The target was the outer membrane lipoprotein Blc, and the binder was a 63-residue minibinder.

Target sequence: MKRLVILTLLAVWVLPTPAARARQFDPIRPVHTADVGRYLGRWHVLAAITPRFERDSYNAVETFRRNDDGSLCIWLRQRHGGFDAPARLFKSTASVVEGSGHGEWRVRFFAFLSARYLVGWLKADGTQAMVVRDARDYLWFLSRTPTVSEADYAAMLDRASAMGYDPTAIRRVPQRWPELGADRDRFAGECP

Starting binder sequence: SKEELNQLGFLFKMFVGDEEIYERVYKLSDTASEEQAKDIAKALKKLLKRRVKDPDVYLGDDE

Modelled complex:
Amino acid sequence: MKRLVILTLLAVWVLPTPAARARQFDPIRPVHTADVGRYLGRWHVLAAITPRFERDSYNAVETFRRNDDGSLCIWLRQRHGGFDAPARLFKSTASVVEGSGHGEWRVRFFAFLSARYLVGWLKADGTQAMVVRDARDYLWFLSRTPTVSEADYAAMLDRASAMGYDPTAIRRVPQRWPELGADRDRFAGECP
Amino acid sequence: SKEELNQLGFLFKMFVGDEEIYERVYKLSDTASEEQAKDIAKALKKLLKRRVKDPDVYLGDDE
């Protein structure tokens, strides 16, 4: 009886519990702004952490527009596999989490699926931003311009490292503008 | 739809990390008929709900 009870309890202790896999990272404090106006318009994606093994995004551009109901419309336009690959469009909407200073967004992809994102950094002049996750699994470096100085890029890597990211996982997203191909206007707009 | 299929493929990459499904869905978004894309999208939505293991992803009912 006592020996069997002890062995049963020891077997339970060998198995990892969900609590033992709790969050490894402190929550990121998002940037605060007076309103979402600082984020509207066109952003080039200059670098990211995303799972990629065979193909990279080329000329990735996100546009944000305010819907009439106060939500954000988000278009991601990119080419997959090269500058000559067909343009593709990925659409989503976002709501700003109340009380977050406009730095925490819930992005909805389908009725059944949404995801939480944080603005981890916004340059004082509003020309560069970092979108991040508490899990440090994904990161986006956004710029109003298709290129930044190497000093600005290095500073981005340092910020990512200070937030708890592995900066060696960050990959550049190639940007080459203007586009010259026959489909250069495909998906070039933003949410109506 | 084909657009829906393309967006679903991206979500498998983003939230599941399944590159094989991403590649297959990417190719299907270019070649499938509208009826095929609709059926595949329905199956992929069910699979996506089962496979997502991201604590910052919220799954709800879409019915």

Every structure, contact and effect described here was computed by a structural model; these are plausible predictions, and none has been verified by experiment.

The first design joined two swaps, D30E+D62E. The binder's D30, in its second helix, had no steady contact with the target, while D62, in the C-terminal loop, lay against the target's F112. Predicted binding was unchanged, and the starting binder remained the running best. E62 still rested on F112, and E30 still touched nothing steadily. Both swaps kept the negative charge and only lengthened the side chain, which probably explains the small effect.

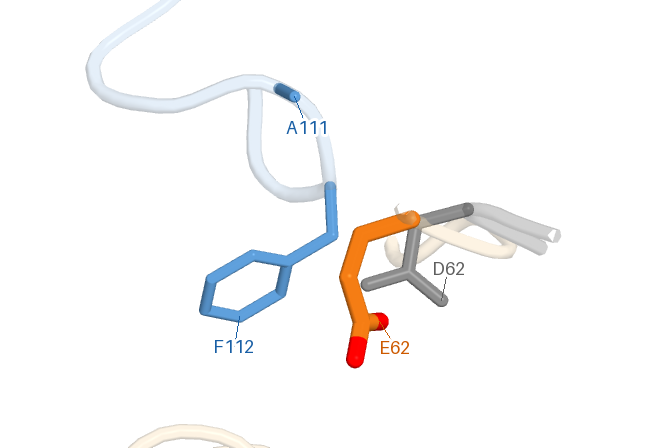
Close-up of D62E, with the old side chain in gray, the new one in orange and the target's A111 and F112 in blue. Dashes in these pictures mark polar contacts in a single prediction; only those that persist from model to model count as bonds in the text.

The next design, L11I+D56E, changed two residues already in contact. L11, in the binder's first helix, sat against the target's F109 and F110. The binder's D56, in a loop, formed a salt bridge with R116 and shared a backbone hydrogen bond with it, although the target's like-charged D134 was close by. Predicted binding was reduced, and the pair was dropped. The model gave no pose firm enough for new contacts to be read, so the loss cannot be explained from contacts or assigned to either swap.

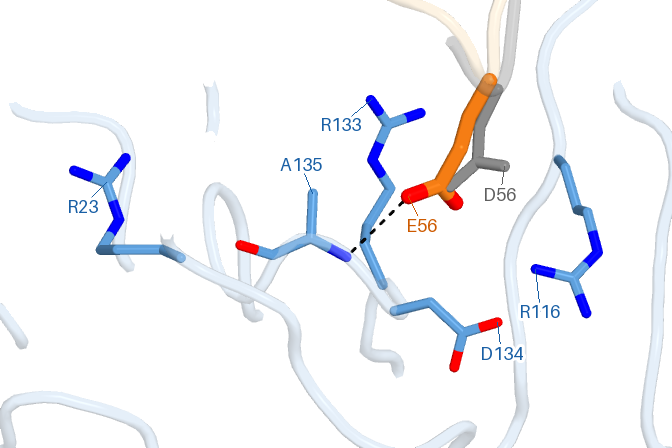
Close-up of D56E, with the target's R23, R116, R133, D134 and A135.

E19I+Y26E followed, both in the second helix. E19 had only grazed the target's R52, and Y26 had lain against R88. The modelled interaction was about as strong as before, so the starting binder stayed in place. I19 now rested on the target's F53, while E26 kept its contact with R88 and added a salt bridge. The new charge pairing may have made up for the lost aromatic ring.

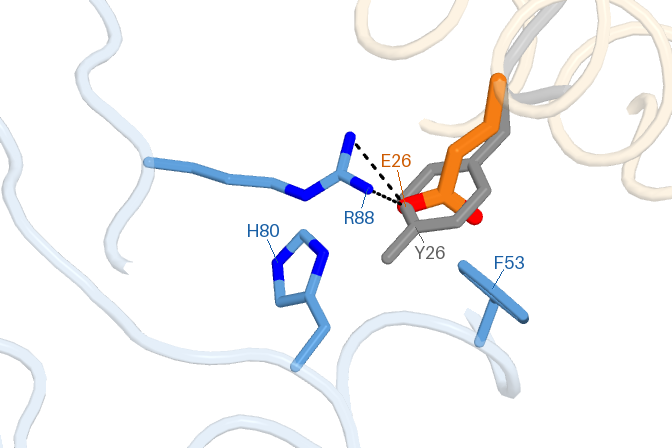
Close-up of Y26E, with the old binder laid onto the new pose and the target's F53, H80 and R88 drawn.

The single swap M14W tested a large aromatic side chain in the first helix. M14 had touched the target's Y138 and W140, and its backbone had hydrogen-bonded to Y138. The swap was predicted to be harmless but no improvement, and it was not kept. W14 retained the backbone hydrogen bond while its side chain turned to L76 and F90; elsewhere, the binder's F15 lost its contact with L113. Nonpolar contacts gained and lost may roughly have cancelled.

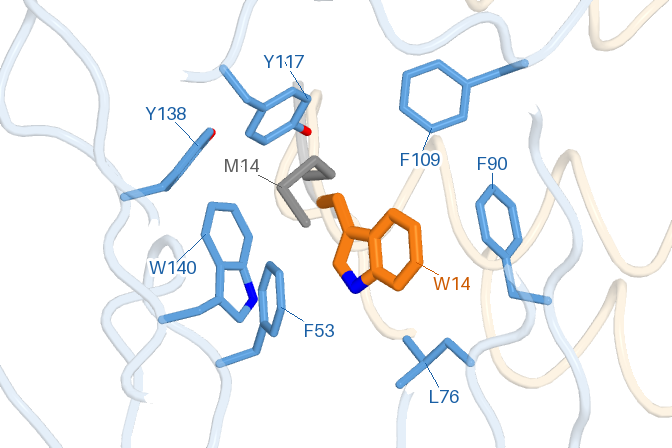
Close-up of M14W, with the target's F53, L76, F90, F109, Y117, Y138 and W140.

Y22A+Y26E returned to the second helix. Y22 had hydrogen-bonded to the target's H80 and lain against it, and Y26 had rested on R88. Again the predicted effect was close to nil, and the running best did not change. Yet the binder shifted in its pose, neither new residue held a steady contact, and D62 came away from F112. The salt bridge seen earlier with E26 did not form. The contacts do not explain why the prediction held up.

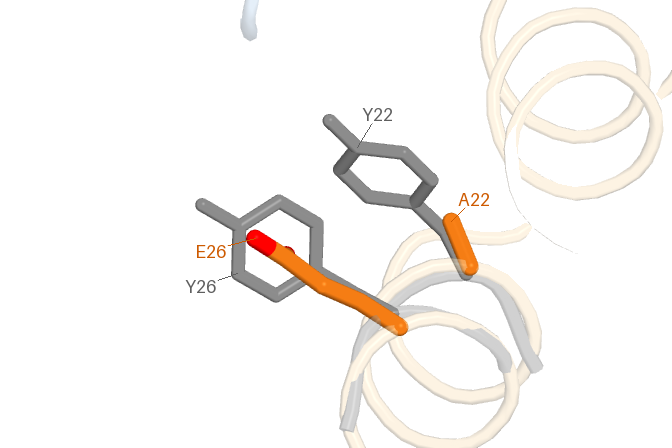
Close-up of Y22A and Y26E, with the old binder laid onto the new pose and no target residue close enough to be drawn.

K13L+G60S paired a first-helix swap with one in the C-terminal loop. K13 had lain along the target's P51 and R52, and G60 had shared a backbone hydrogen bond with F112. Predicted binding was improved, and both swaps were carried forward. L13 touched P51 and F53 only lightly, whereas S60 kept the backbone bond and added a side-chain hydrogen bond to the backbone of A111. F15 lost L113 and D62 lost F112. The extra hydrogen bond may have helped, as may removing a positive charge beside R52, but the two swaps were not separated.

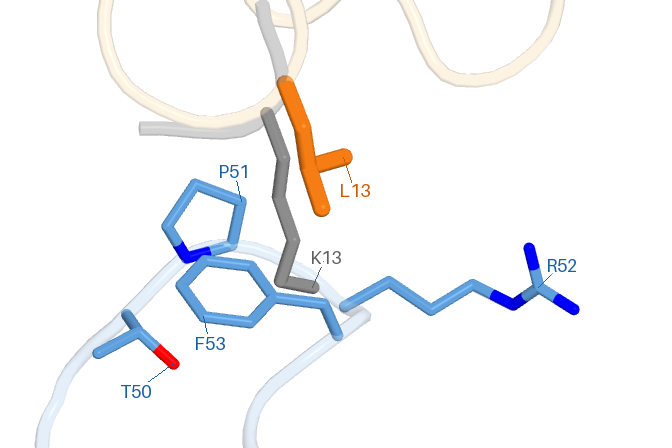
Close-up of K13L, with the target's T50, P51, R52 and F53.

On this new background, F15I+E19Q altered an aromatic residue and an acid. F15, in the first helix, lay against the target's F109 and A115; E19 now held R52 through a salt bridge as well as direct packing. The predicted effect was negative, and the design was set aside. I15 lost both side-chain contacts, though its backbone hydrogen-bonded to Y138. Q19 merely brushed the target's R52, R55 and D56. Uncharged glutamine cannot form a salt bridge, which may account for part of the loss; the share due to F15I is unknown.

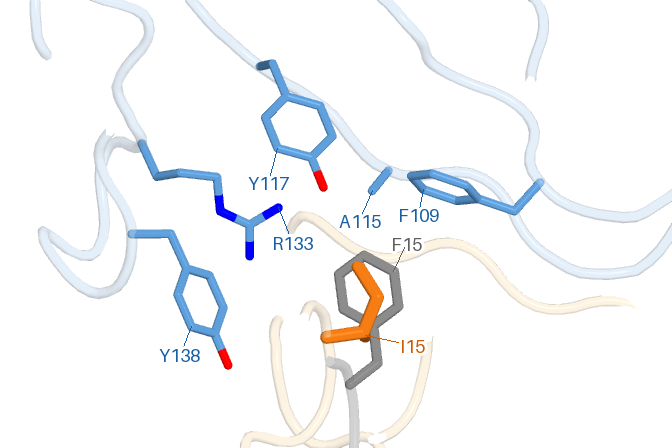
Close-up of F15I, with the target's F109, A115, Y117, R133 and Y138.

Q7M was tried alone. Q7, in the first helix, had used its side chain to hydrogen-bond to the backbone of the target's K91, and it also rested on F110. The modelled interaction became much stronger, and M7 joined the running best. It gave up the hydrogen bond but lay against F90, F109 and F110 together. Nearby, the binder's N6 gained a hydrogen bond to R88, and L13 settled on R52. A nonpolar, flexible side chain probably suits this aromatic cluster better than a polar amide.

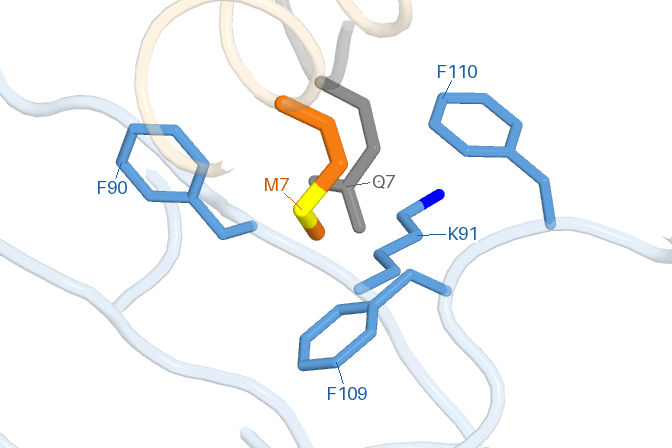
Close-up of Q7M, with the target's F90, K91, F109 and F110.

D62K then reversed the charge at a loop position whose residue now lay against the target's A111. Predicted binding was unchanged, so the swap was not adopted. K62 rested on A111 just as D62 had. Alanine's side chain is small and uncharged, which may be why the sign of the charge mattered little.

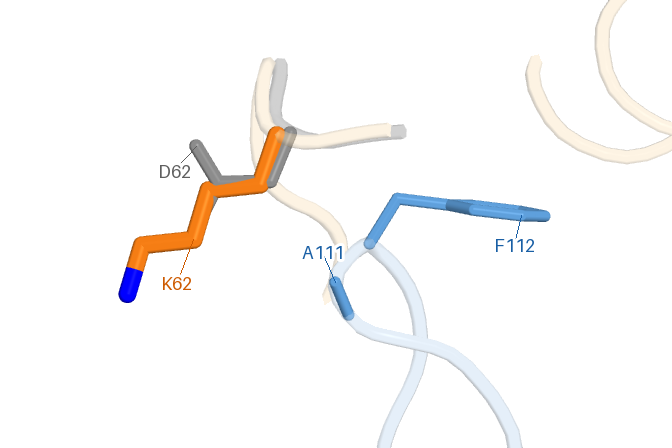
Close-up of D62K, with the target's A111 and F112.

L8R+E63D came next. L8, in the first helix, lay against the target's F110, while E63, at the C-terminus, lightly touched A111 and F112. The pair was predicted to be strongly harmful and was rejected. The pose shifted: R8 moved to F112, D63 kept only a slight touch on A111, and the contacts of N6 with R88 and L13 with R52 disappeared, despite a few gains elsewhere. Putting a charge in place of a nonpolar side chain beside F110 is a likely cause, though E63D was not tested separately.

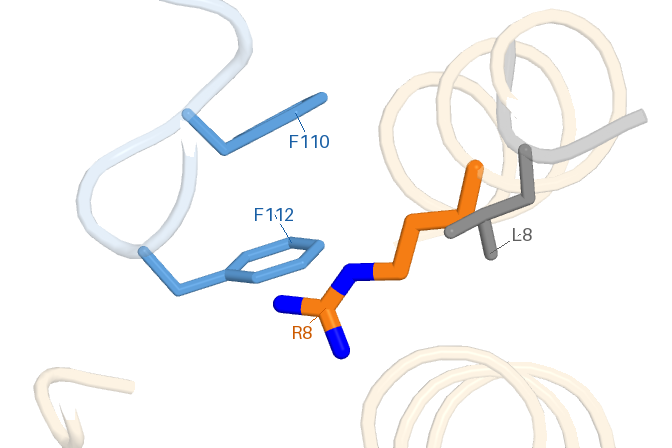
Close-up of L8R, with the target's F110 and F112.

M7W+Y26L placed a larger ring at position 7 and removed one at position 26. M7 touched the target's F90, F109 and F110; Y26 touched H80 and R88. Predicted binding was reduced, and M7 and Y26 were retained. W7 kept all three phenylalanines, reached K91 and hydrogen-bonded to its backbone, while L26 only skimmed H80 and R88. The contacts do not settle the matter: position 7 appeared to gain, and an earlier design had lost all contact at position 26 without a predicted penalty.

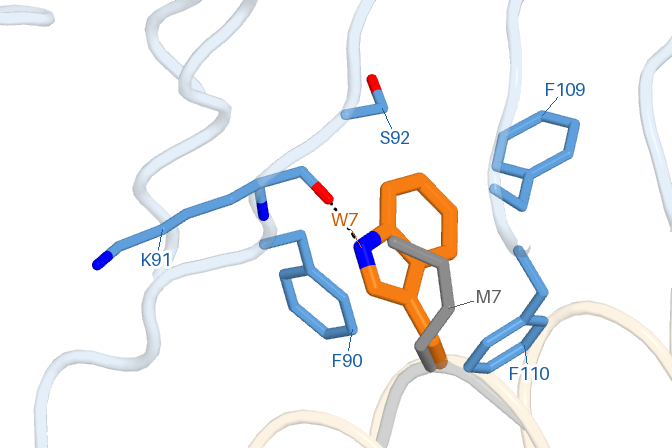
Close-up of M7W, with the target's F90, K91, S92, F109 and F110.

L48Y changed the third helix, where L48 lay against the target's F112 and L113. The predicted effect was strongly negative, and the leucine stayed. No reliable pose emerged from which to read Y48's contacts. Tyrosine's bulk or its polar hydroxyl may fit poorly between these nonpolar residues.

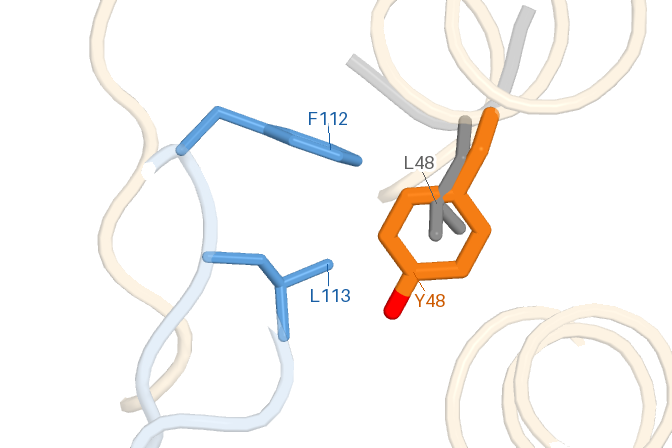
Close-up of L48Y, with the target's F112 and L113.

L48E tested the same position, and the same contacts with F112 and L113, with an acid. This too greatly weakened the modelled interaction, and it was discarded. Once more the new contacts could not be read with confidence. A negative charge is a poor match for a nonpolar patch, which plausibly explains the result.

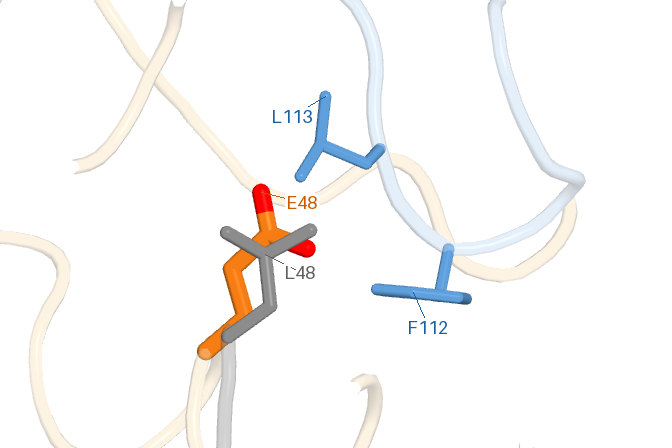
Close-up of L48E, with the variant laid onto the earlier design's pose and the target's F112 and L113 drawn.

Y22I+D62K combined a new second-helix swap with the loop swap already seen alone. Y22 still hydrogen-bonded to the target's H80 and lay against it; D62 rested on A111. Predicted binding was improved, and both swaps were carried forward. I22 left H80 for F53, and K62 stayed on A111. M7 added K91, F10 exchanged F53 for F90, and L13 exchanged R52 for E54, while N6 lost R88. Since D62K alone had made no difference on this same background, the gain probably came from Y22I, perhaps through nonpolar contact with F53.

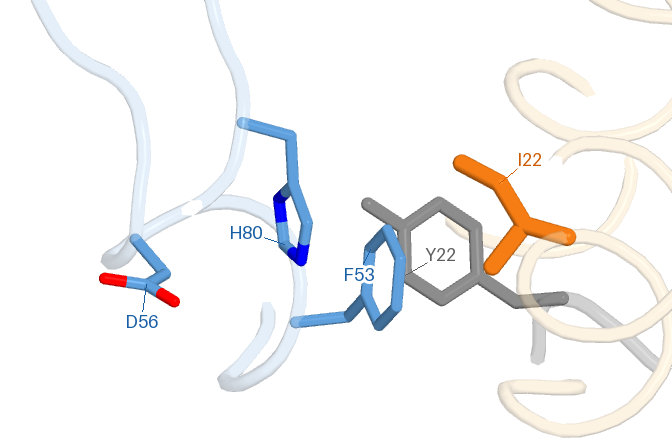
Close-up of Y22I, with the target's F53, D56 and H80.

L8V+E19D made two conservative swaps in the updated binder. L8 lay against the target's F110; E19 rested on R52 and F53 and formed a salt bridge with R52. The modelled interaction was essentially unchanged, and neither swap was adopted. V8 kept F110, D19 kept the salt bridge but lost its packing, and F15 regained L113. Preserving the nonpolar character at one position and the charge at the other probably limited the effect.

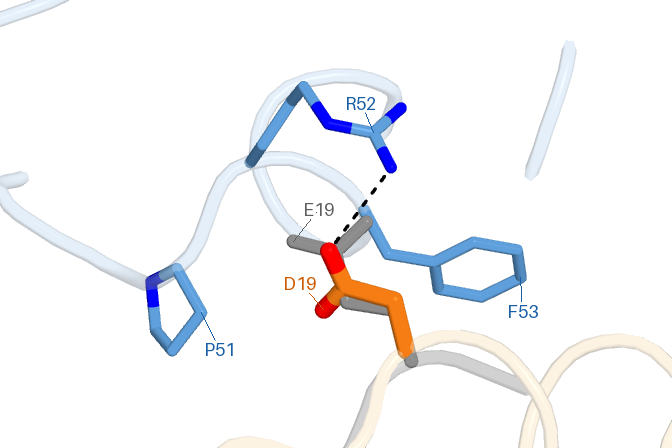
Close-up of E19D, with the target's P51, R52 and F53.

The overall best was therefore the design that introduced Y22I+D62K, which also carried K13L, G60S and Q7M. Its predicted binding was far better than that of the starting binder.

Final binder sequence: SKEELNMLGFLFLMFVGDEEIIERVYKLSDTASEEQAKDIAKALKKLLKRRVKDPDVYLSDKE

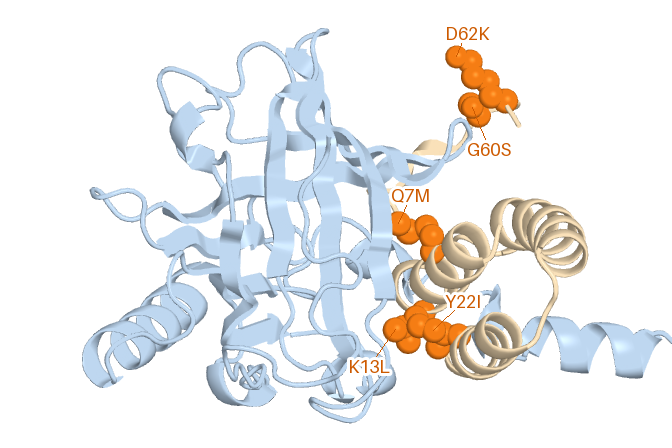
The whole final complex, with the target in pale blue, the binder in pale orange and the side chains that differ from the start shown as orange spheres.

Taken together, the predictions favor a binder that sets nonpolar side chains against the target's exposed phenylalanines. The clearest case is position 7, where methionine across F90, F109 and F110 was much preferred to glutamine; tryptophan there remains doubtful, having been tried only alongside Y26L. Position 48 favors leucine against F112 and L113, and both tyrosine and glutamate should be avoided. Position 8 should probably stay nonpolar beside F110: valine was tolerated, whereas arginine appeared in a much weaker pair. At position 22, isoleucine near F53 seems better than tyrosine.

Charge has its place at the edges. An acid at position 19 can pair with R52, and aspartate served about as well as glutamate, but the acid is not proven essential, since isoleucine was tolerated there in an earlier pair. D56 pairs with R116 and is best left alone until D56E is tested by itself. Position 62 accepted either charge, and position 14 accepted tryptophan. L13 and S60 are worth keeping together, because their separate contributions are unknown. The same caution applies to L11 and F15, whose replacements by isoleucine appeared only in weaker pairs.